The target is a DUF4376 domain-containing protein from Rhizobium, and the sequence used here may be just one domain of it.

Target sequence: MTQTFARVADGLVIEVVTLPDGVDIAESYHVDLAETFFSCDATVQQGYAYDGKKFTSPVAPEITMADLVAYAAAKRFAVETGGIFVGGFSISTDRASQSLIIGAYNYVQANPDVTVKFKTAAGFVNLTAAQIMTVANAVGAHVQAAFAAESEIIAKISDGTINAPADIDAASWPANS

The binder is an antibody Fv, numbered sequentially along each chain.

Starting design: VH: EVQLVESGGGLIQPGGSLRLSCAASGFTFSSNFMSWVRQAPGKGLEWVSVIADDGTTKYADSVKGRFTISRDNSKNTLYLQMSSLRAEDTAVYYCARLRWSDENYWGQGTMVTVSS VL: DIQMTQSPFTLSASVGDRVTITCRASQSIGYLVNWYQQKPGKAPKLLIYAATSLQSGVPSRFSGSESGTDFTLTISSLQPEDFATYYCQQLLNFSLTFGQGTKVEIK

The two are predicted to dock like this:
């Protein structure tokens, strides 16, 4: 048979230990530490709250305004970098792909008669300068729409209109298709 | 040689269901966006639905909730499941690979007639 | 959805005439436009892709141009075989909408 003890700091269970029946907690720990252990049943786990009488399982932390802002930024990044469909092709919009498209845009502006090999999921395609500029503008528009949506959501977080992650997910984000 | 061959058209009563198929050959089917386009008798072309290579789909508002586009890449086949059919769905249905490039392909179409 | 407003709906012309068909997009779409020719009882045939690029095998009398949201198909000298209906199509996004079509009738 064993006994179970919870070590409590600031109203929280930070450790759970078991001892053989008949073993005193003071025999197993220094007196200063032993005073922080309380007898409990075997269901008590690290993270439980203790009010001096009962152990209760943790309640989820309240979501702060800062948490919602961080969630909105993460959602914007996923949408920004999630790709778009242009002209019957899948176009990558990750940050590296955004940089390469800007480079191609600058190149074809200086070299309007060039054909650029452009990598798609379906293989390489040859794109004219006009086609490259159109793709770059579509990518830029997608990225700006993602940031515009984030900006609006942050304003709604500030005024309390948005108060949960689900409200952020349901917002009018630009499509990745 | 690229071929797109539609089948499964016919006469159906309003409220009925029908499944169209499109057999594809001569290109790598699994890597391509595929579309259904319809044309009512004497009318213009109307885009119906598209399915991307990753399975993402989109539908025209006129068919949303009633039609389902799908693909079987192992059989190189595109499908359109039509349900709750209406008289205004009467059209020739084309299977197509539509691109902003020179490799744009159309089937010959299959006729769907919705009439009592 | 992006709307493609095509004009005229019907056009009568003589052999040798210069014919101009216009599509206007409801928003900026860049060069993401195709032009198709369709003859009765046939599937559409690609004429122009990416607004200005001539499809292989299409006669050089066909050309496409772009100015902002206005797209133009031009037949420089109409031939008897050009009697058909012409459609524009936008490909900017996943909704691949068509113009209503222009029927070209030979006088």
């Amino acid at each position: 048979m064993t006994q179970t003890f919870a070590r409590v700091a600031d109203g929280l269970v930070i450790e759970v230990v078991t001892l053989p029946d008949g073993v005193d907690i003071a025999e197993s720990y220094h007196v200063d530490l032993a005073e922080t252990f309380f007898s409990c049943d075997a269901t008590v786990q690290q993270g439980y709250a203790y009010d001096g009488k009962k152990f209760t399982s943790p309640v989820a932390p309240e979501i702060t305004m800062a948490d919602l802002v961080a969630y909105a930024a993460a959602k914007r990044f996923a949408v920004e970098t999630g790709g778009i469909f242009v002209g019957g092709f899948s176009i990558s919009t990750d940050r590296a792909s955004q940089s390469l498209i800007i480079g191609a845009y600058n190149y074809v502006q200086a070299n309007p008669d060039v054909t650029v090999k452009f990598k798609t999921a379906a293989g390489f395609v040859n794109l004219t300068a006009a086609q490259i500029m159109t793709v770059a503008n579509a990518v830029g528009a997608h990225v700006q729409a993602a940031f515009a949506a984030e900006s609006e959501i942050i304003a709604k977080i500030s005024d309390g209109t948005i108060n949960a992650p689900a409200d952020i997910d349901a917002a009018s984000w630009p499509a990745n298709s | 040689e690229v071929q797109l061959v539609e089948s499964g058209g016919g006469l159906i009563q309003p409220g009925g269901s029908l499944r169209l198929s499109c057999a594809a050959s001569g290109f790598t089917f699994s890597s391509n966006f595929m579309s259904w386009v319809r044309q009512a008798p004497g009318k213009g072309l109307e885009w119906v639905s598209v399915i991307a290579d990753d399975g993402t789909t989109k539908y025209a508002d006129s068919v949303k909730g009633r039609f389902t586009i799908s693909r079987d890449n192992s059989k190189n086949t595109l499908y359109l499941q039509m349900s709750s059919l209406r008289a205004e769905d009467t059209a020739v249905y084309y299977c197509a690979r539509l691109r902003w490039s020179d490799e744009n392909y159309w089937g010959q179409g299959t006729m769907v007639t919705v009439s009592s | 959805d992006i709307q493609m407003t095509q004009s005229p709906f019907t056009l009568s012309a003589s052999v040798g005439d210069r014919v101009t068909i216009t599509c206007r997009a409801s928003q900026s779409i860049g060069y993401l436009v195709n032009w198709y020719q369709q003859k009765p009882g046939k599937a559409p045939k690609l004429l122009i892709y990416a607004a200005t690029s001539l499809q292989s095998g299409v006669p050089s009398r066909f050309s496409g141009s772009e100015s902002g949201t206005d797209f133009t198909l031009t037949i420089s000298s109409l031939q008897p075989e050009d009697f058909a209906t012409y459609y524009c199509q936008q490909l900017l996004n996943f909704s691949l909408t068509f113009g209503q079509g222009t029927k070209v009738e030979i006088k």

The target site includes a stretch of strand and loop from Phe85 to Ser90, a helical face from Ala130 to Ala138, and nearby residues such as Ala122, Leu127 and Ser177. All structures and binding effects here are model predictions, so experiments could show something different. The starting design, which has no reliably predicted placement on the target, is the first running best.

## Candidate 1

The changes are tryptophan in place of heavy-chain Asp54 (CDR-H2) and isoleucine in place of light-chain Leu32 (CDR-L1), neither of which has assignable contacts. Binding-wise, the variant is predicted to be impaired. Its placement is also uncertain, so contacts cannot explain the loss, and the starting design stays.

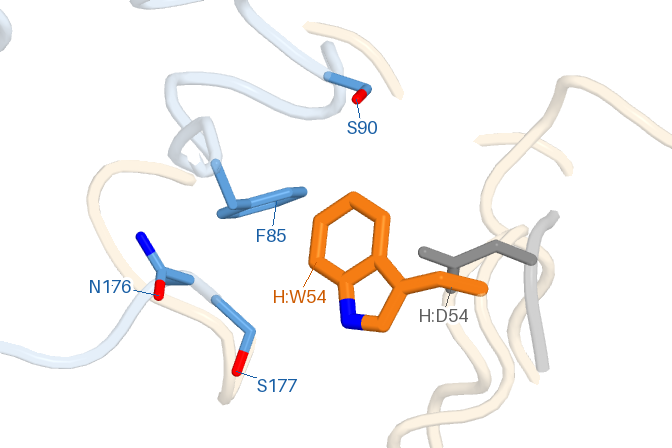
Tryptophan in place of heavy-chain Asp54 is shown with target Phe85, Ser90, Asn176 and Ser177, with old side chains gray, new ones orange and target residues blue in all close-ups. In every panel, a dashed line is a polar contact in that particular model; the discussion ignores those that don't recur across predictions.

## Candidate 2

Here we have glutamate in place of heavy-chain Arg99 (CDR-H3) and isoleucine in place of light-chain Leu91 (CDR-L3), again with no known partners. Carrying these, the binder is predicted to bind less well than the running best. It still docks unreliably, leaving no structural explanation, and both changes are dropped.

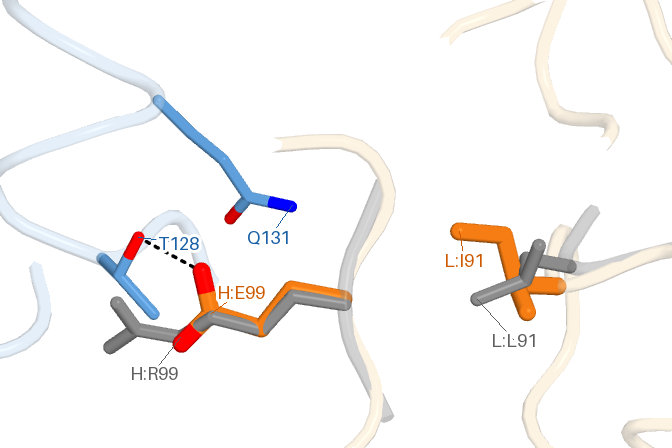
Glutamate in place of heavy-chain Arg99 and isoleucine in place of light-chain Leu91 are shown with target Thr128 and Gln131, the old binder laid onto the new pose.

## Candidate 3

Under evaluation are threonine in place of light-chain Asn93 and glutamate in place of light-chain Phe94, CDR-L3 neighbours with no established contacts. The result is a far tighter predicted binder than the running best.

A credible complex now emerges. Glu94 lies against target Phe85 and hydrogen-bonds to target Ser177, while Thr93 grazes Phe85. Glutamate may suit this spot because its carbon stem can rest on a ring while its tip reaches a polar partner, though the credit cannot be divided. Both changes are carried forward.

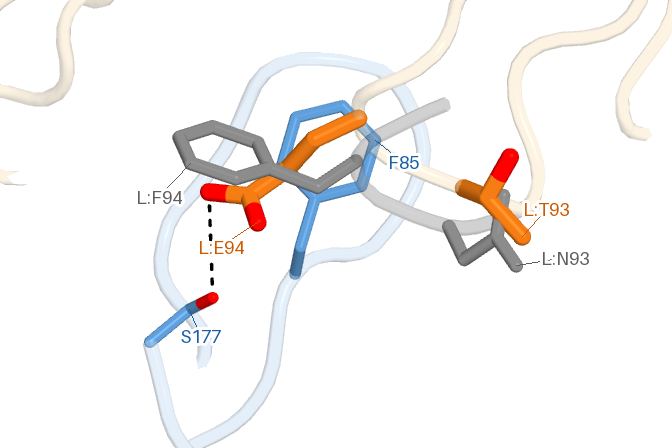
Glutamate in place of light-chain Phe94 and threonine in place of light-chain Asn93 are shown with target Phe85 and Ser177.

## Candidate 4

This candidate has threonine in place of heavy-chain Arg99, which rests on target Phe89, and isoleucine in place of light-chain Thr52 (CDR-L2), which has no lasting contact. Predicted binding improves.

Thr99 keeps the Phe89 contact, Ile52 remains off the target, and heavy-chain Arg97 gains a hydrogen bond to the backbone of target Gly88. Removing a long, charged side chain may let CDR-H3 settle closer, although neither change is tested alone. Both are kept.

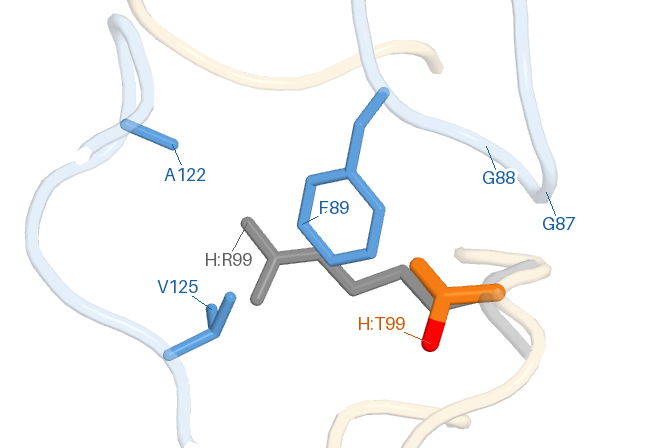
Threonine in place of heavy-chain Arg99 is shown with target Gly87, Gly88, Phe89, Ala122 and Val125.

## Candidate 5

The only change is threonine in place of heavy-chain Ser101, which also contacts target Phe89. With it, the binder is predicted to bind better than the running best.

Thr101 stays on Phe89, and heavy-chain Phe33 now meets target Gly88. Threonine keeps serine's hydroxyl and adds a methyl group, which plausibly fits the aromatic ring more snugly and steadies the loop. This gain belongs to a single change, which is carried forward.

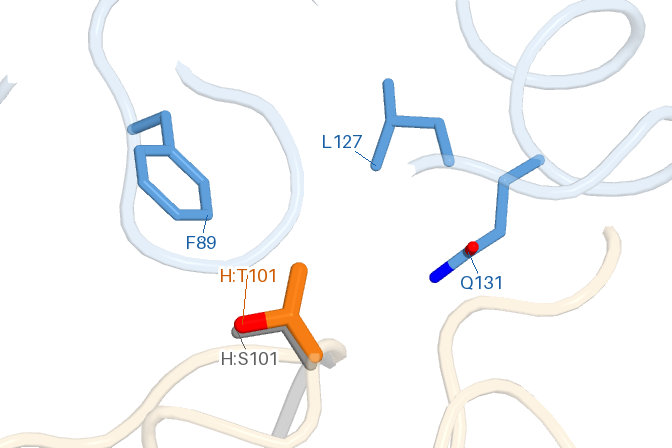
Threonine in place of heavy-chain Ser101 is shown with target Phe89, Leu127 and Gln131.

## Candidate 6

Next come alanine in place of light-chain Tyr31, which lies against target Ala130, and phenylalanine in place of light-chain Ser53, which has no regular partner. The modelled outcome is a looser binder than the running best.

Ala31 only brushes target Thr134. Phe53 reaches target Thr128, but heavy-chain Phe33 loses Gly88. The new contact probably fails to repay the loss of tyrosine's broad ring on the helix, and neither change is kept.

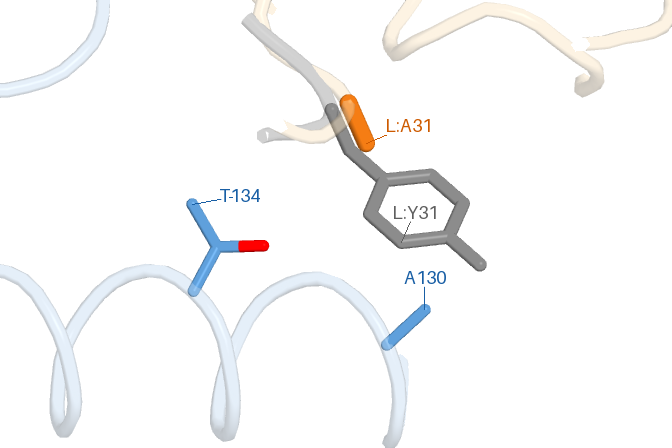
Alanine in place of light-chain Tyr31 is shown with target Ala130 and Thr134.

## Candidate 7

The change is tyrosine in place of light-chain Leu92, which is marginally in contact with target Phe85. Binding-wise, the variant is predicted to be about unchanged. Tyr92 is just as marginal, suggesting that extra bulk here finds little surface to cover. Leucine stays.

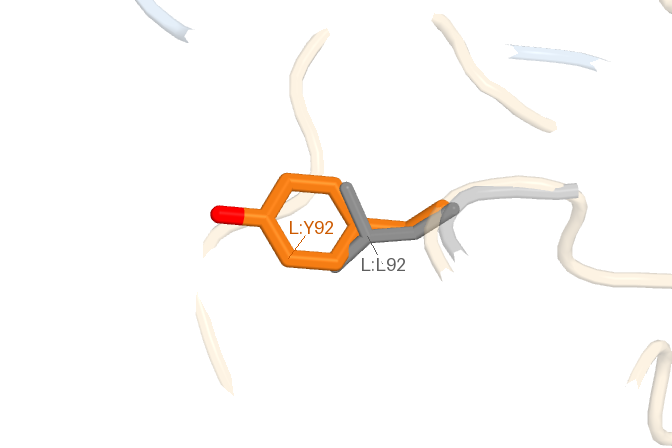
Tyrosine in place of light-chain Leu92 is shown, with no target residue near enough to draw.

## Candidate 8

This pair is tyrosine in place of heavy-chain Arg97, the hydrogen-bond partner of target Gly88, and histidine in place of light-chain Ala50, which sits against target Gln131. Carrying both, the binder is impaired in predicted binding.

Tyr97 loses that bond and only skims target Phe89. His50 contacts target Ala130, Gln131 and Thr134, hydrogen-bonding to the last. Heavy-chain Trp100 gains target Leu127, but light-chain Tyr31 loses Ala130. The missing backbone bond or the displaced tyrosine may outweigh these additions, a reminder that new contacts need not mean progress. The pair is dropped.

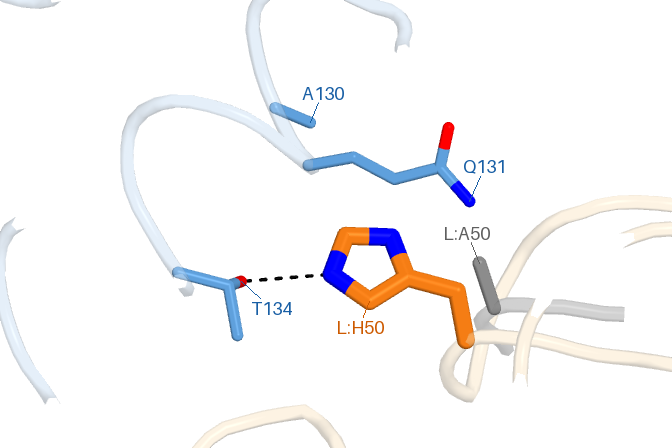
Histidine in place of light-chain Ala50 is shown with target Ala130, Gln131 and Thr134.

## Candidate 9

We now evaluate leucine in place of heavy-chain Trp100 and isoleucine in place of heavy-chain Thr101. Trp100 contacts target Val86, Gly87, Phe89, Gln131, Thr134 and Val135, and its backbone hydrogen-bonds to Gly87 and Gln131. Thr101 rests on Phe89. The result is a far looser predicted binder than the running best.

Leu100 preserves the hydrogen bonds but loses Phe89, Thr134 and Val135, while Ile101 keeps Phe89 and adds target Val125. Leucine is probably too small to span strand and helix as the indole ring does, although Ile101 may share the blame. Both are discarded.

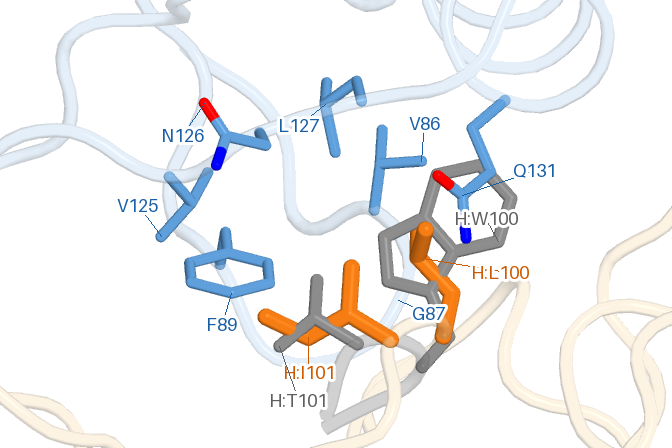
Leucine in place of heavy-chain Trp100 and isoleucine in place of heavy-chain Thr101 are shown with target Val86, Gly87, Phe89, Val125, Leu127 and Gln131.

## Candidate 10

The changes are glycine in place of heavy-chain Asp53 and leucine in place of light-chain Thr93, which lightly touch target Ala121 and Phe85, respectively. Predicted binding is about the same.

Gly53 has no lasting contact, heavy-chain Ser31 picks up Ala121, and Leu93 still only grazes Phe85. Both positions appear peripheral, and the running best stands.

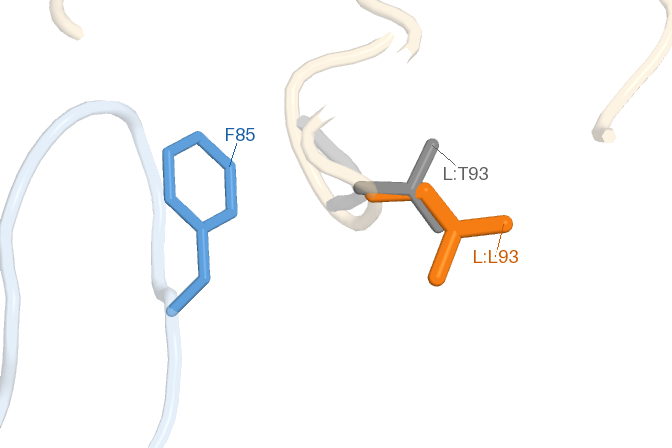
Leucine in place of light-chain Thr93 is shown with target Phe85.

## Candidate 11

This candidate has arginine in place of light-chain Leu32, which contacts target Val86 and Thr134, and glutamate in place of light-chain Leu96, which contacts target Phe85. With these, the binder is predicted to be far weaker than the running best.

It can no longer be docked reliably. Burying charges against largely nonpolar surface costs them their water, which is a likely cause, though either change could be responsible. Neither is kept.

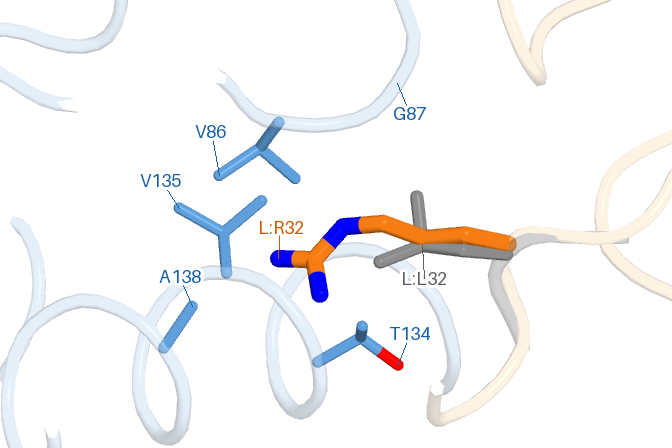
Arginine in place of light-chain Leu32 is shown with target Val86, Gly87, Thr134, Val135 and Ala138, the variant laid onto the earlier design's pose.

## Candidate 12

Under evaluation are alanine in place of heavy-chain Thr99, which rests on target Phe89, and aspartate in place of heavy-chain Glu103, which brushes target Val125. The resulting binder is predicted to be about as tight as the running best.

Ala99 still meets Phe89, while Asp103 falls out of contact. A small side chain seems sufficient at position 99, with no evident need for a hydroxyl. The running best is retained.

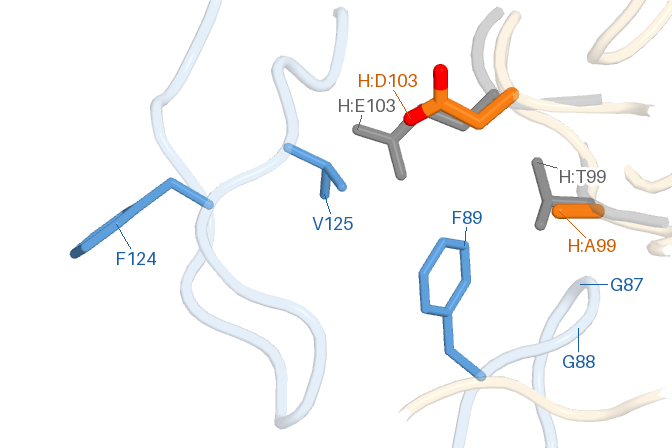
Alanine in place of heavy-chain Thr99 and aspartate in place of heavy-chain Glu103 are shown with target Gly87, Gly88, Phe89, Phe124 and Val125.

## Candidate 13

The change is serine in place of heavy-chain Asp54, which makes no consistent target contact. Binding-wise, the prediction is essentially unchanged. Ser54 also stays clear of the target, so the charge here seems to matter little. Aspartate remains.

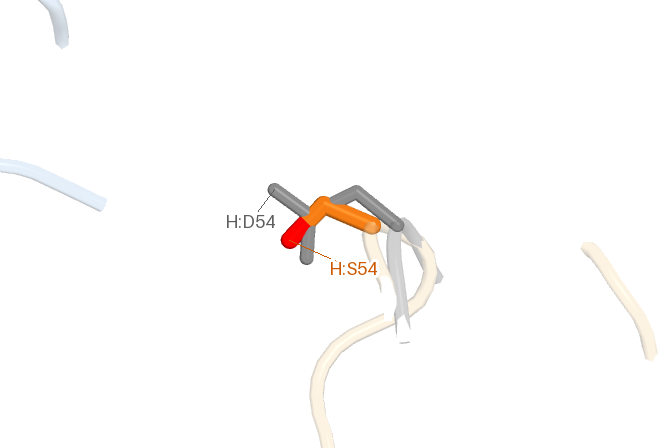
Serine in place of heavy-chain Asp54 is shown, with no target residue within drawing range.

## Candidate 14

Here we have alanine in place of light-chain Leu32, which contacts target Val86 and Thr134, and methionine in place of light-chain Glu94, which lies on target Phe85 and hydrogen-bonds to target Ser177. Carrying these, the binder improves on the running best in predicted binding.

Ala32 only skims Thr134, and Met94 keeps Phe85 without the Ser177 bond, so the contacts alone do not explain the gain. Flexible, uncharged methionine may suit the ring better, or alanine may relieve crowding. Both changes are kept.

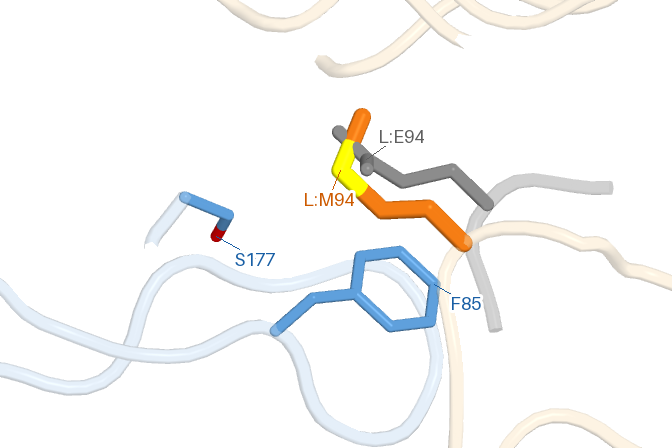
Methionine in place of light-chain Glu94 is shown with target Phe85 and Ser177.

## The resulting design

Candidate 14 is the best overall, with a confidently modelled interface and far better predicted binding than the start. It carries heavy-chain Thr99 and Thr101 and light-chain Ala32, Ile52, Thr93 and Met94.

Final design: VH: EVQLVESGGGLIQPGGSLRLSCAASGFTFSSNFMSWVRQAPGKGLEWVSVIADDGTTKYADSVKGRFTISRDNSKNTLYLQMSSLRAEDTAVYYCARLTWTDENYWGQGTMVTVSS VL: DIQMTQSPFTLSASVGDRVTITCRASQSIGYAVNWYQQKPGKAPKLLIYAAISLQSGVPSRFSGSESGTDFTLTISSLQPEDFATYYCQQLLTMSLTFGQGTKVEIK

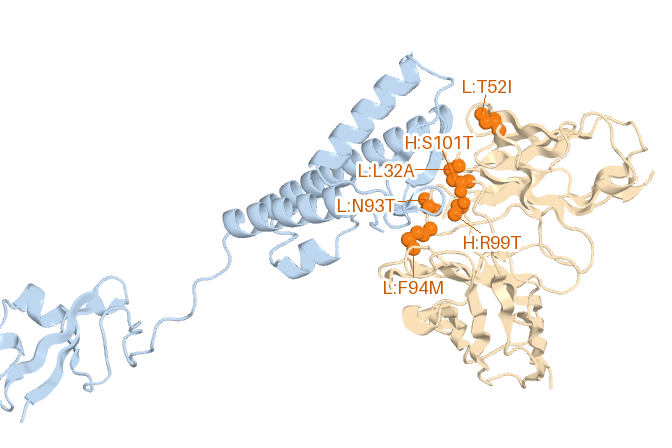
The whole final complex is shown with the target pale blue, the binder pale orange and side chains that differ from the start as orange spheres.

## What this target wants

The predictions favor a large aromatic side chain at heavy-chain 100, where tryptophan bridges the target's Val86–Phe89 stretch and its helix. Beside it, they favor compact residues against target Phe89: threonine or alanine at heavy-chain 99 and threonine at 101. The target's glycines offer backbone hydrogen bonds, Gly87 to the backbones of heavy-chain Trp100 and light-chain Leu91, and Gly88 to heavy-chain Arg97.

Target Phe85 is best covered by nonpolar side chains, here heavy-chain Phe33 and light-chain Met94 and Leu96, and the bond to target Ser177 appears dispensable. Along the helix, the favored light-chain residues are Tyr31 and small alanines at 32 and 50.

The predictions argue against charges at light-chain 32 and 96, shrinking heavy-chain Trp100 or light-chain Tyr31, and replacing heavy-chain Arg97, though each warning comes from paired changes. Once the complex is established, the changes tried at heavy-chain 53, 54 and 103 and light-chain 92 and 93 make little predicted difference.